Researcher: How does the starting antibody Fv sit on its target, the FAD assembly factor SdhE from Fusobacteriales?

Target: MKGWIEEYAILRKFIEKYCEEQDKNRLIEILNMKDRFLFKYFVNEFSKLKILNKMTEEELKEYKEKIMIYI

Starting design: VH: QVQLVQSGAEVKKPGSSVKVSCKASGYTFTSLFISWVRQAPGQGLEYLGIIAAGDGEANYNEKFKGRVTITADKSTSTAYMELSSLRSEDTAVYYCARLLFFTSKGSKEKDVWGQGTMVTVSS VL: DVVMTQSPLSLPVTLGQPASISCRSSQSVRRGEHLTLLYWFQQRPGQSPRRLIYEVSNRDSGVPDRFSGSGSGTDFTLKISRVEAEDVGVYYCMQGTVRPVTFGQGTKLEIK

Predicted starting complex, target first:
Amino acid sequence: MKGWIEEYAILRKFIEKYCEEQDKNRLIEILNMKDRFLFKYFVNEFSKLKILNKMTEEELKEYKEKIMIYI
Amino acid sequence: QVQLVQSGAEVKKPGSSVKVSCKASGYTFTSLFISWVRQAPGQGLEYLGIIAAGDGEANYNEKFKGRVTITADKSTSTAYMELSSLRSEDTAVYYCARLLFFTSKGSKEKDVWGQGTMVTVSS
Amino acid sequence: DVVMTQSPLSLPVTLGQPASISCRSSQSVRRGEHLTLLYWFQQRPGQSPRRLIYEVSNRDSGVPDRFSGSGSGTDFTLKISRVEAEDVGVYYCMQGTVRPVTFGQGTKLEIK
């Protein structure tokens, strides 16, 4: 996996900030698998979660620009 | 809410190819990841691969790489699995499914499977 | 490939009695401290499979609480505390931690 360190850090930040406590550690472990296809699956599933509604406008812009390009 | 409806049964000769369709409805097709799983008569389940319907990228079980091609057509909301160089041991029911590899605790989301497509390979 | 070995392969059970199905993996299917992508599926006669349990022990919505999953590392168990007639079918474990996704051979549960 190449050049996705920033994208992983952005996703980790949003997982830690907005996901329910019982989901956080499992989501982080999925992210740490560093699997390119699973990352796309994970971004797709993350985009369906209602936590996007909790983001600020600036955070949502960052998410759309840097993360949603993979779906 | 997602529904997956597959094409009908097929009878094929050894050495030929089969292409099974899986039409999705009740959800945004480009947001789906669709897996293919087969089941030989009286046998267990075997994973073939998965496609990201949004960009058409597929990931295959290495055992079938070279014989299986998984594709998606956004205009018809349909995924396809094509298996080439058929052998008698490829006789199976072929399923498409939206498998869930991550589930939030307390989620009501469920996996969705097509009804299955019987493919019979015989001389 | 990770081999998932189920035991028993055939399980006749008296209605109302408990059932226990073992699934053993050829290598650990745990990733880190918090993630074990181990699932249980049920396939009733003539039907497509459906998921019962995700990540070892979590029941899907609508799955009766008589179903429970447990285990760690390489050894996993599905238990049915009191078998009902509608529980007839084949049960599969599946691991998603190590590519490719692999299933156990299945355990056919029947009422005797």

Modeller: All structures and binding effects here are inferred by computation, not observed. Binder residues carry H: or L: for the heavy or light chain, numbered sequentially; target residues have no prefix.

H:F33, H:I50, H:A52 and H:N59 gather around the target's F37, while H:F102 in CDR-H3 reaches L27 and I30. CDR-L1 lies along E29 and M33. Salt bridges join H:D55 and H:E57 to K40, H:R98 to E45, L:E55 to R26 and L:R99 to D35. This design is the first incumbent, the running best on which each variant builds.

Researcher: What happens with E to H at position H:109 and E to R at position L:55?

Modeller: The pair is predicted to destabilize the complex greatly. H:E109 sits near the like-charged E45, so replacing it might help, but L:55 trades its salt bridge for a positive charge facing R26. Repulsion is plausible, though the variant cannot be placed reliably.

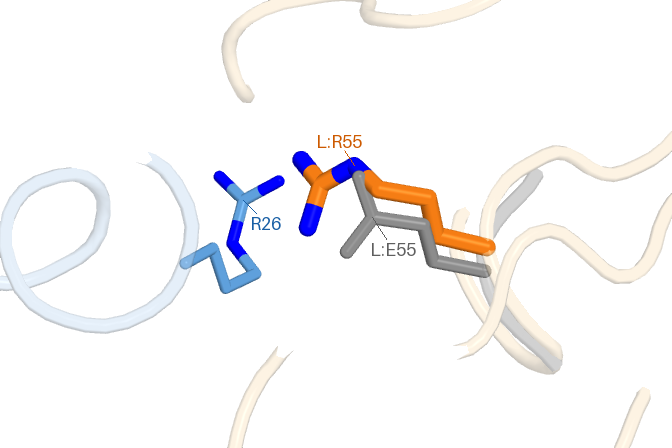
E to R at position L:55, overlaid on the earlier pose, with the old side chain gray, the new orange and target R26 blue. Dashes in these pictures mark polar contacts in a single prediction; the text goes by what most predictions agree on, which may be fewer bonds.

Researcher: And S to H at position H:31 with L to N at position H:100?

Modeller: A large destabilization is predicted. H:31 keeps its backbone hydrogen bond to N44, and H:N100 gains a bond to Y41. However, the H:R98 bridge to E45 disappears, and H:F102 shifts from R26 and L27 to L38 and Y41. Those disturbances may outweigh the new bond.

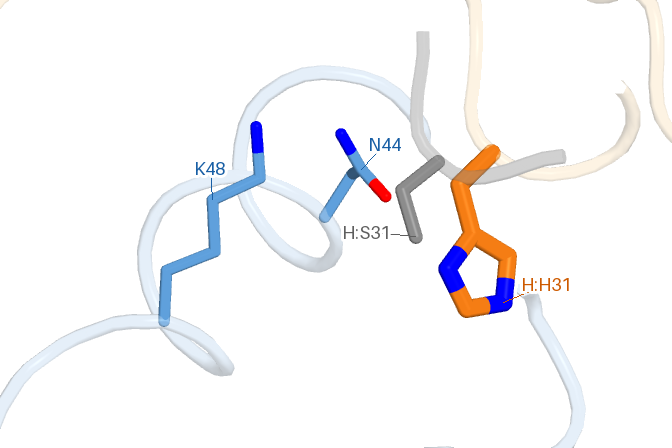
S to H at position H:31, with target N44 and K48.

Researcher: What about E to Q at position H:57 and R to Q at position H:98?

Modeller: These replacements are predicted to destabilize the complex severely. H:57 exchanges salt bridges to R36 and K40, plus contact with F37, for a hydrogen bond to K40. H:98 loses E45. Neutral amides seem poor substitutes for these charge pairs.

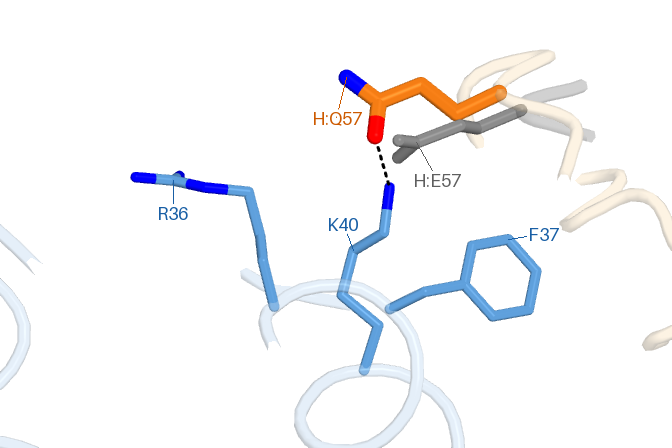
E to Q at position H:57, with target R36, F37 and K40.

Researcher: How do F to Y at position H:33 and N to V at position H:59 fare?

Modeller: They are predicted to stabilize the complex, and this variant becomes the incumbent. Tyrosine keeps a ring against F37 and Y41 while hydrogen bonding to their backbones. Valine offers F37 a nonpolar neighbour in place of an amide. Either could offset the lost bridge from H:E57 to K40.

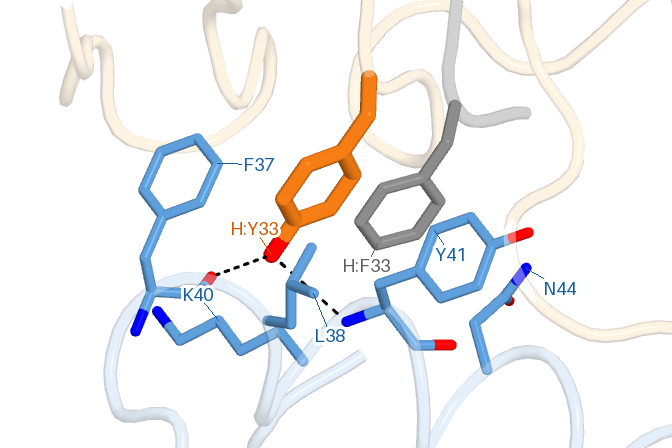
F to Y at position H:33, with target F37, L38, K40, Y41 and N44.

Researcher: And Y to W at position H:27 with S to L at position H:104?

Modeller: Stabilization is predicted, so both carry forward. Tryptophan gives up the hydrogen bond to K48 and only grazes it. Where serine hardly reaches the target, leucine nestles against D23, L27 and L49. Covering that partly hydrophobic patch is the likelier benefit, though the pairing leaves this open.

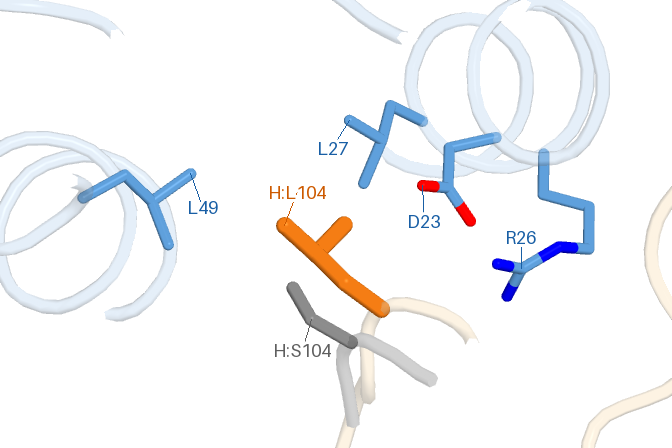
S to L at position H:104, with target D23, R26, L27 and L49.

Researcher: What follows from F to Y at position H:102 and H to L at position L:34?

Modeller: This variant is predicted to destabilize the complex sharply. H:102 retains I30, Y41 and F42 but loses L27 and E45. L:34 stays against N25 and E29, adding a backbone hydrogen bond to E29. The tyrosine hydroxyl may be costly in mostly nonpolar surroundings, but losing the histidine could also matter.

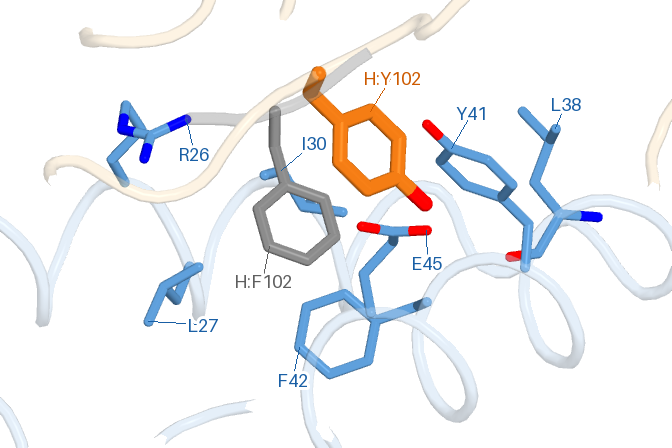
F to Y at position H:102, with target residues including L27, I30, Y41, F42 and E45.

Researcher: What about A to T at position H:52 and G to H at position L:32?

Modeller: The prediction is strong destabilization. Histidine adds a hydrogen bond to E29, which glycine scarcely meets, but H:52 and H:E57 both lose their close fit with F37. Branched threonine may crowd that cluster, or the light-chain loop may need glycine's flexibility.

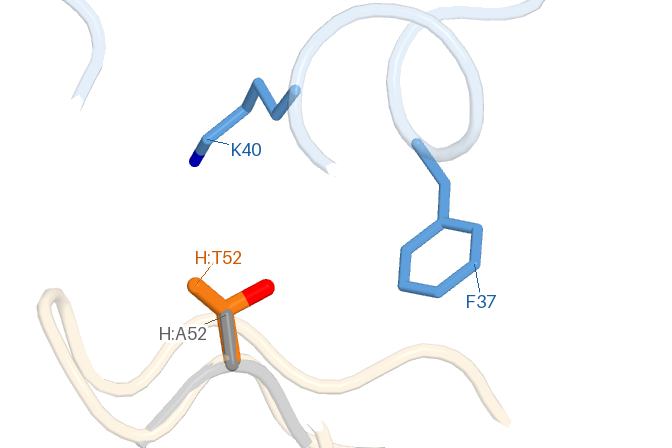
A to T at position H:52, with target F37 and K40.

Researcher: And S to N at position H:31 with R to K at position H:98?

Modeller: Predicted stability is essentially unchanged, and the incumbent stays. H:31 keeps its backbone bond to N44 but not K48. Lysine remains near the like-charged K48 and loses the E45 bridge, while H:Y33 gains contact with K40. That bridge therefore seems dispensable here, and its loss alone may not explain the earlier setbacks.

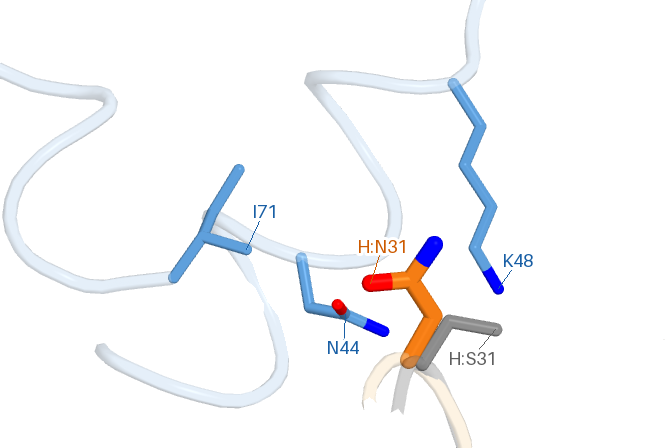
S to N at position H:31, with target N44, K48 and I71.

Researcher: How about L to I at position H:104 and L to E at position L:35?

Modeller: Together they are predicted to destabilize the complex greatly. The incumbent's H:L104 meets D23, L27 and L49, and L:L35 lies against R26, E29 and I30. Glutamate could repel E29 and sacrifice nonpolar contact, but no dependable pose is available to show this.

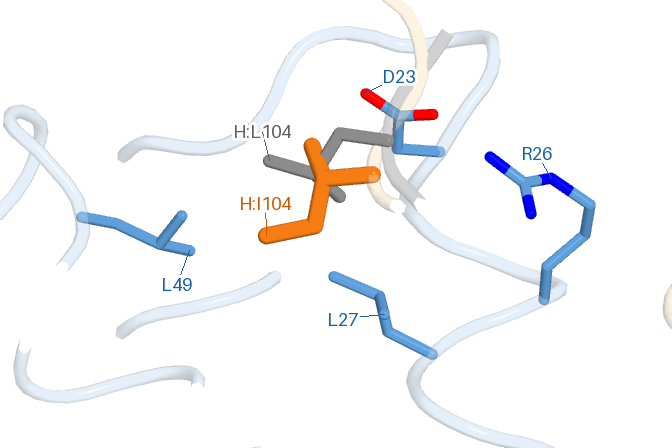
L to I at position H:104, overlaid on the earlier pose, with target D23, R26, L27 and L49.

Researcher: What do Y to R at position H:33 and R to Y at position L:99 do?

Modeller: Severe destabilization is predicted. They remove both the ring contacting F37, Y41 and N44 and the charge paired with D35. Either loss could matter, and the variant's placement is too uncertain to describe new contacts.

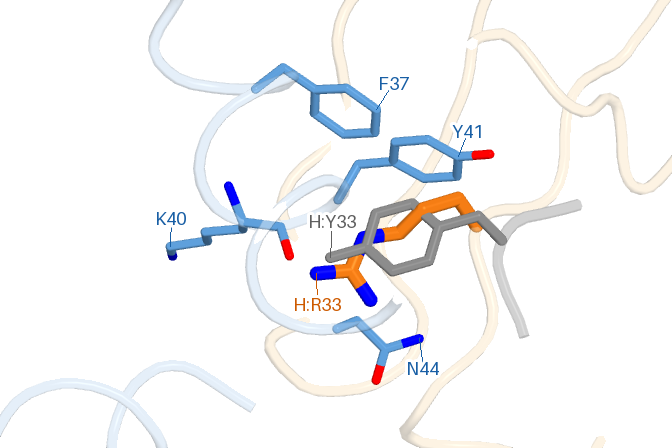
Y to R at position H:33, with target F37, K40, Y41 and N44.

Researcher: And I to L at position H:50 with H to K at position L:34?

Modeller: This pair is predicted to destabilize the complex. H:50 still touches F37, and lysine keeps N25 and E29, adding a backbone hydrogen bond to E29 but no salt bridge. The contacts do not explain the decline.

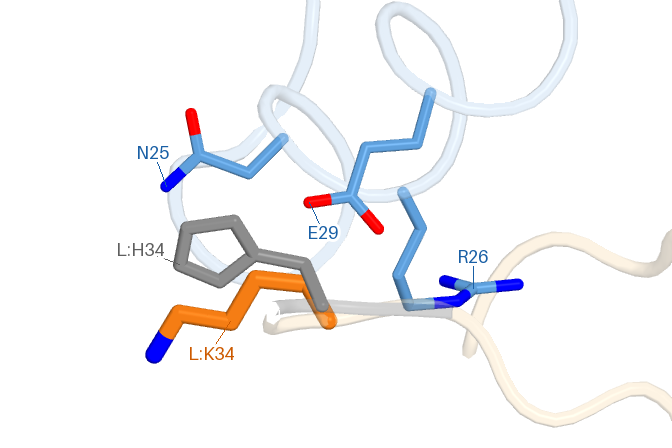
H to K at position L:34, with target N25, R26 and E29.

Researcher: What about Y to N at position H:33 and L to I at position H:104?

Modeller: They are predicted to destabilize the complex heavily. Asparagine bonds to the backbone of F37 but lacks the ring's contact with F37, Y41 and N44. Isoleucine holds L27 and L49 while losing D23. The H:S31 backbone bonds and the incumbent's H:E57 bridge to K40 also go. Reduced surface coverage may be responsible, despite new contacts along CDR-H3.

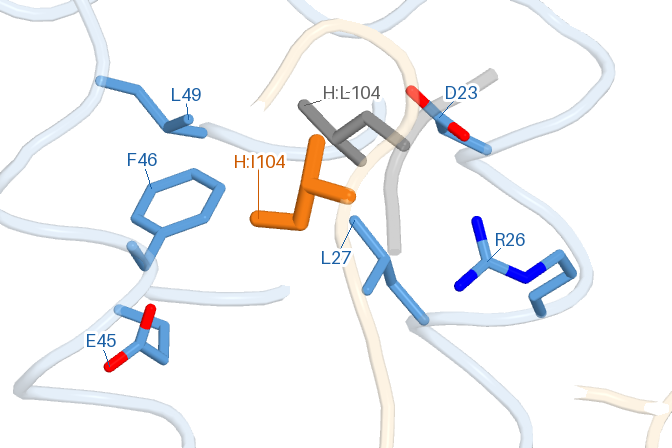
L to I at position H:104, with target residues including D23, L27 and L49.

Researcher: How do V to I at position H:59 and K to G at position H:105 compare?

Modeller: The complex is predicted to be far less stable. H:59 still meets F37, but glycine loses lysine's contact with Q22 and backbone bond to D23. Neighbouring H:L104 moves from D23 toward E45 and F46, suggesting that lysine helps position the loop.

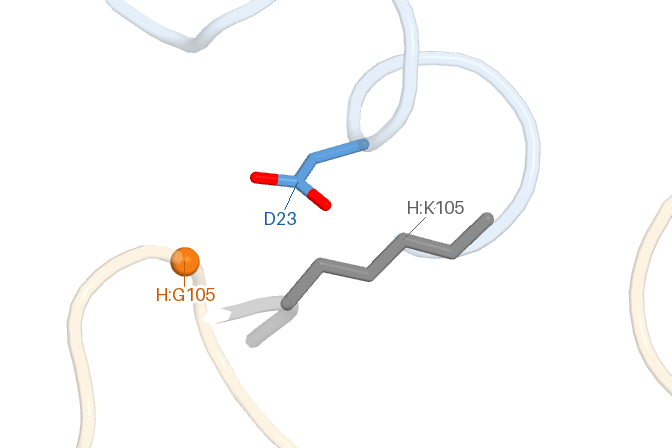
K to G at position H:105, with the old binder overlaid on the new pose beside target D23.

Researcher: And A to K at position H:58 with P to S at position L:100?

Modeller: This variant is predicted to stabilize the complex and becomes the incumbent. Neither original residue has a lasting target contact; afterwards, lysine merely brushes F37 and serine still has none. The benefit looks indirect: L:V98 gains F37 and L38, and L:H34 bonds to E29, although the H:E57 bridge to R36 goes. Removing proline may let CDR-L3 settle closer.

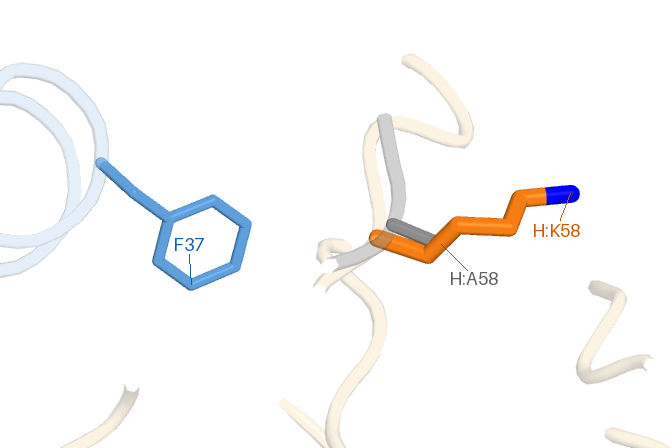
A to K at position H:58, with target F37.

Researcher: What comes of F to D at position H:101 and V to L at position L:98?

Modeller: Destabilization is predicted. Aspartate preserves the contact and backbone bond with Y41, while L:98 leaves F37 and L38 for Y41. H:F102 gains L38 but loses L27, E45 and F46. Either a charge beside the aromatic Y41 or the bulkier leucine might upset the fit.

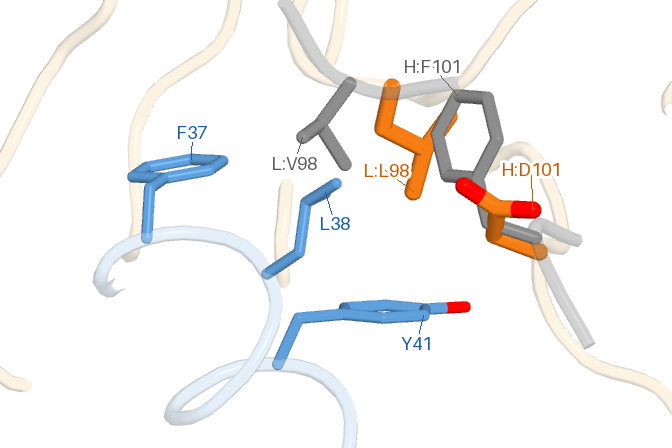
F to D at position H:101 and V to L at position L:98, with target F37, L38 and Y41.

Researcher: And W to Y at position H:27 with Y to F at position H:33?

Modeller: These reversions leave predicted stability about level, so the incumbent stays. H:Y27 touches K48, and H:F33 covers F37, K40, Y41 and N44 without the hydrogen bond. Unless the effects cancel, neither tryptophan nor the H:33 hydroxyl is essential, which hints that H:V59 and H:L104 underlie the earlier gains.

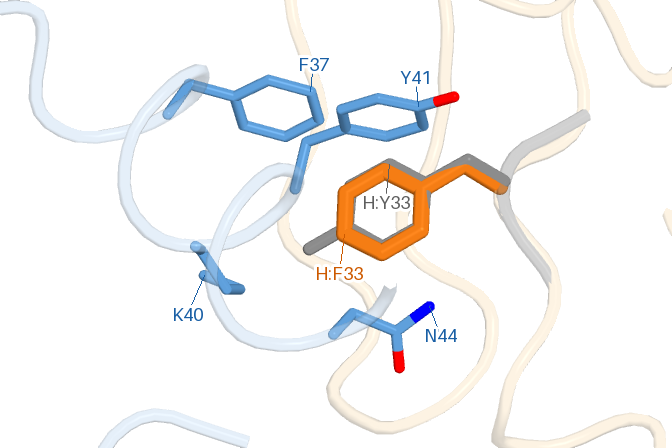
Y to F at position H:33, with target F37, K40, Y41 and N44.

Researcher: Which design is best overall?

Modeller: The incumbent, carrying H:W27, H:Y33, H:K58, H:V59, H:L104 and L:S100, is predicted to form a far more stable complex than the starting design.

Final design: VH: QVQLVQSGAEVKKPGSSVKVSCKASGWTFTSLYISWVRQAPGQGLEYLGIIAAGDGEKVYNEKFKGRVTITADKSTSTAYMELSSLRSEDTAVYYCARLLFFTLKGSKEKDVWGQGTMVTVSS VL: DVVMTQSPLSLPVTLGQPASISCRSSQSVRRGEHLTLLYWFQQRPGQSPRRLIYEVSNRDSGVPDRFSGSGSGTDFTLKISRVEAEDVGVYYCMQGTVRSVTFGQGTKLEIK

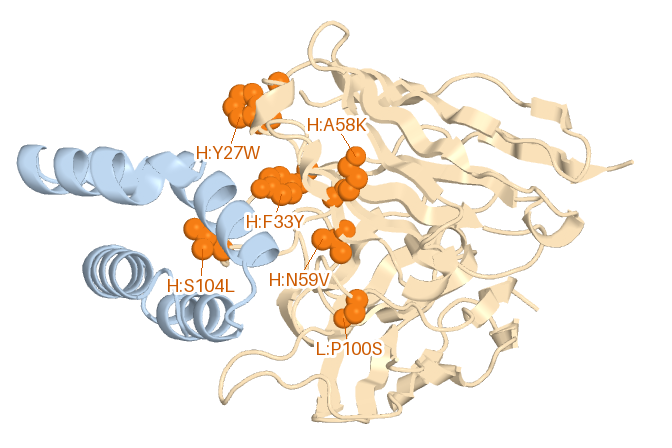
The whole final complex, with the target pale blue, the binder pale orange and side chains that differ from the start as orange spheres.

Researcher: What does this target want from a binder?

Modeller: Because replacements come in pairs, preferences at single positions are inferences. The predictions favor covering two largely hydrophobic patches. Around F37, L38 and Y41, that means an aromatic ring at H:33, supported by H:I50, H:V59, H:F101 and L:V98, with H:52 kept small. Around L27, I30, F42 and L49, it means phenylalanine at H:102 and leucine at H:104, with H:K105 holding the loop at Q22 and D23.

They also favor histidine at L:34 and leucine at L:35 beside E29, acids at H:55 and H:57 for K40 and at L:55 for R26, and arginine at L:99 for D35. They argue against reversing or removing those charges, putting charged or small polar residues in place of the rings, and assuming that a similar side chain or an extra hydrogen bond will preserve the fit.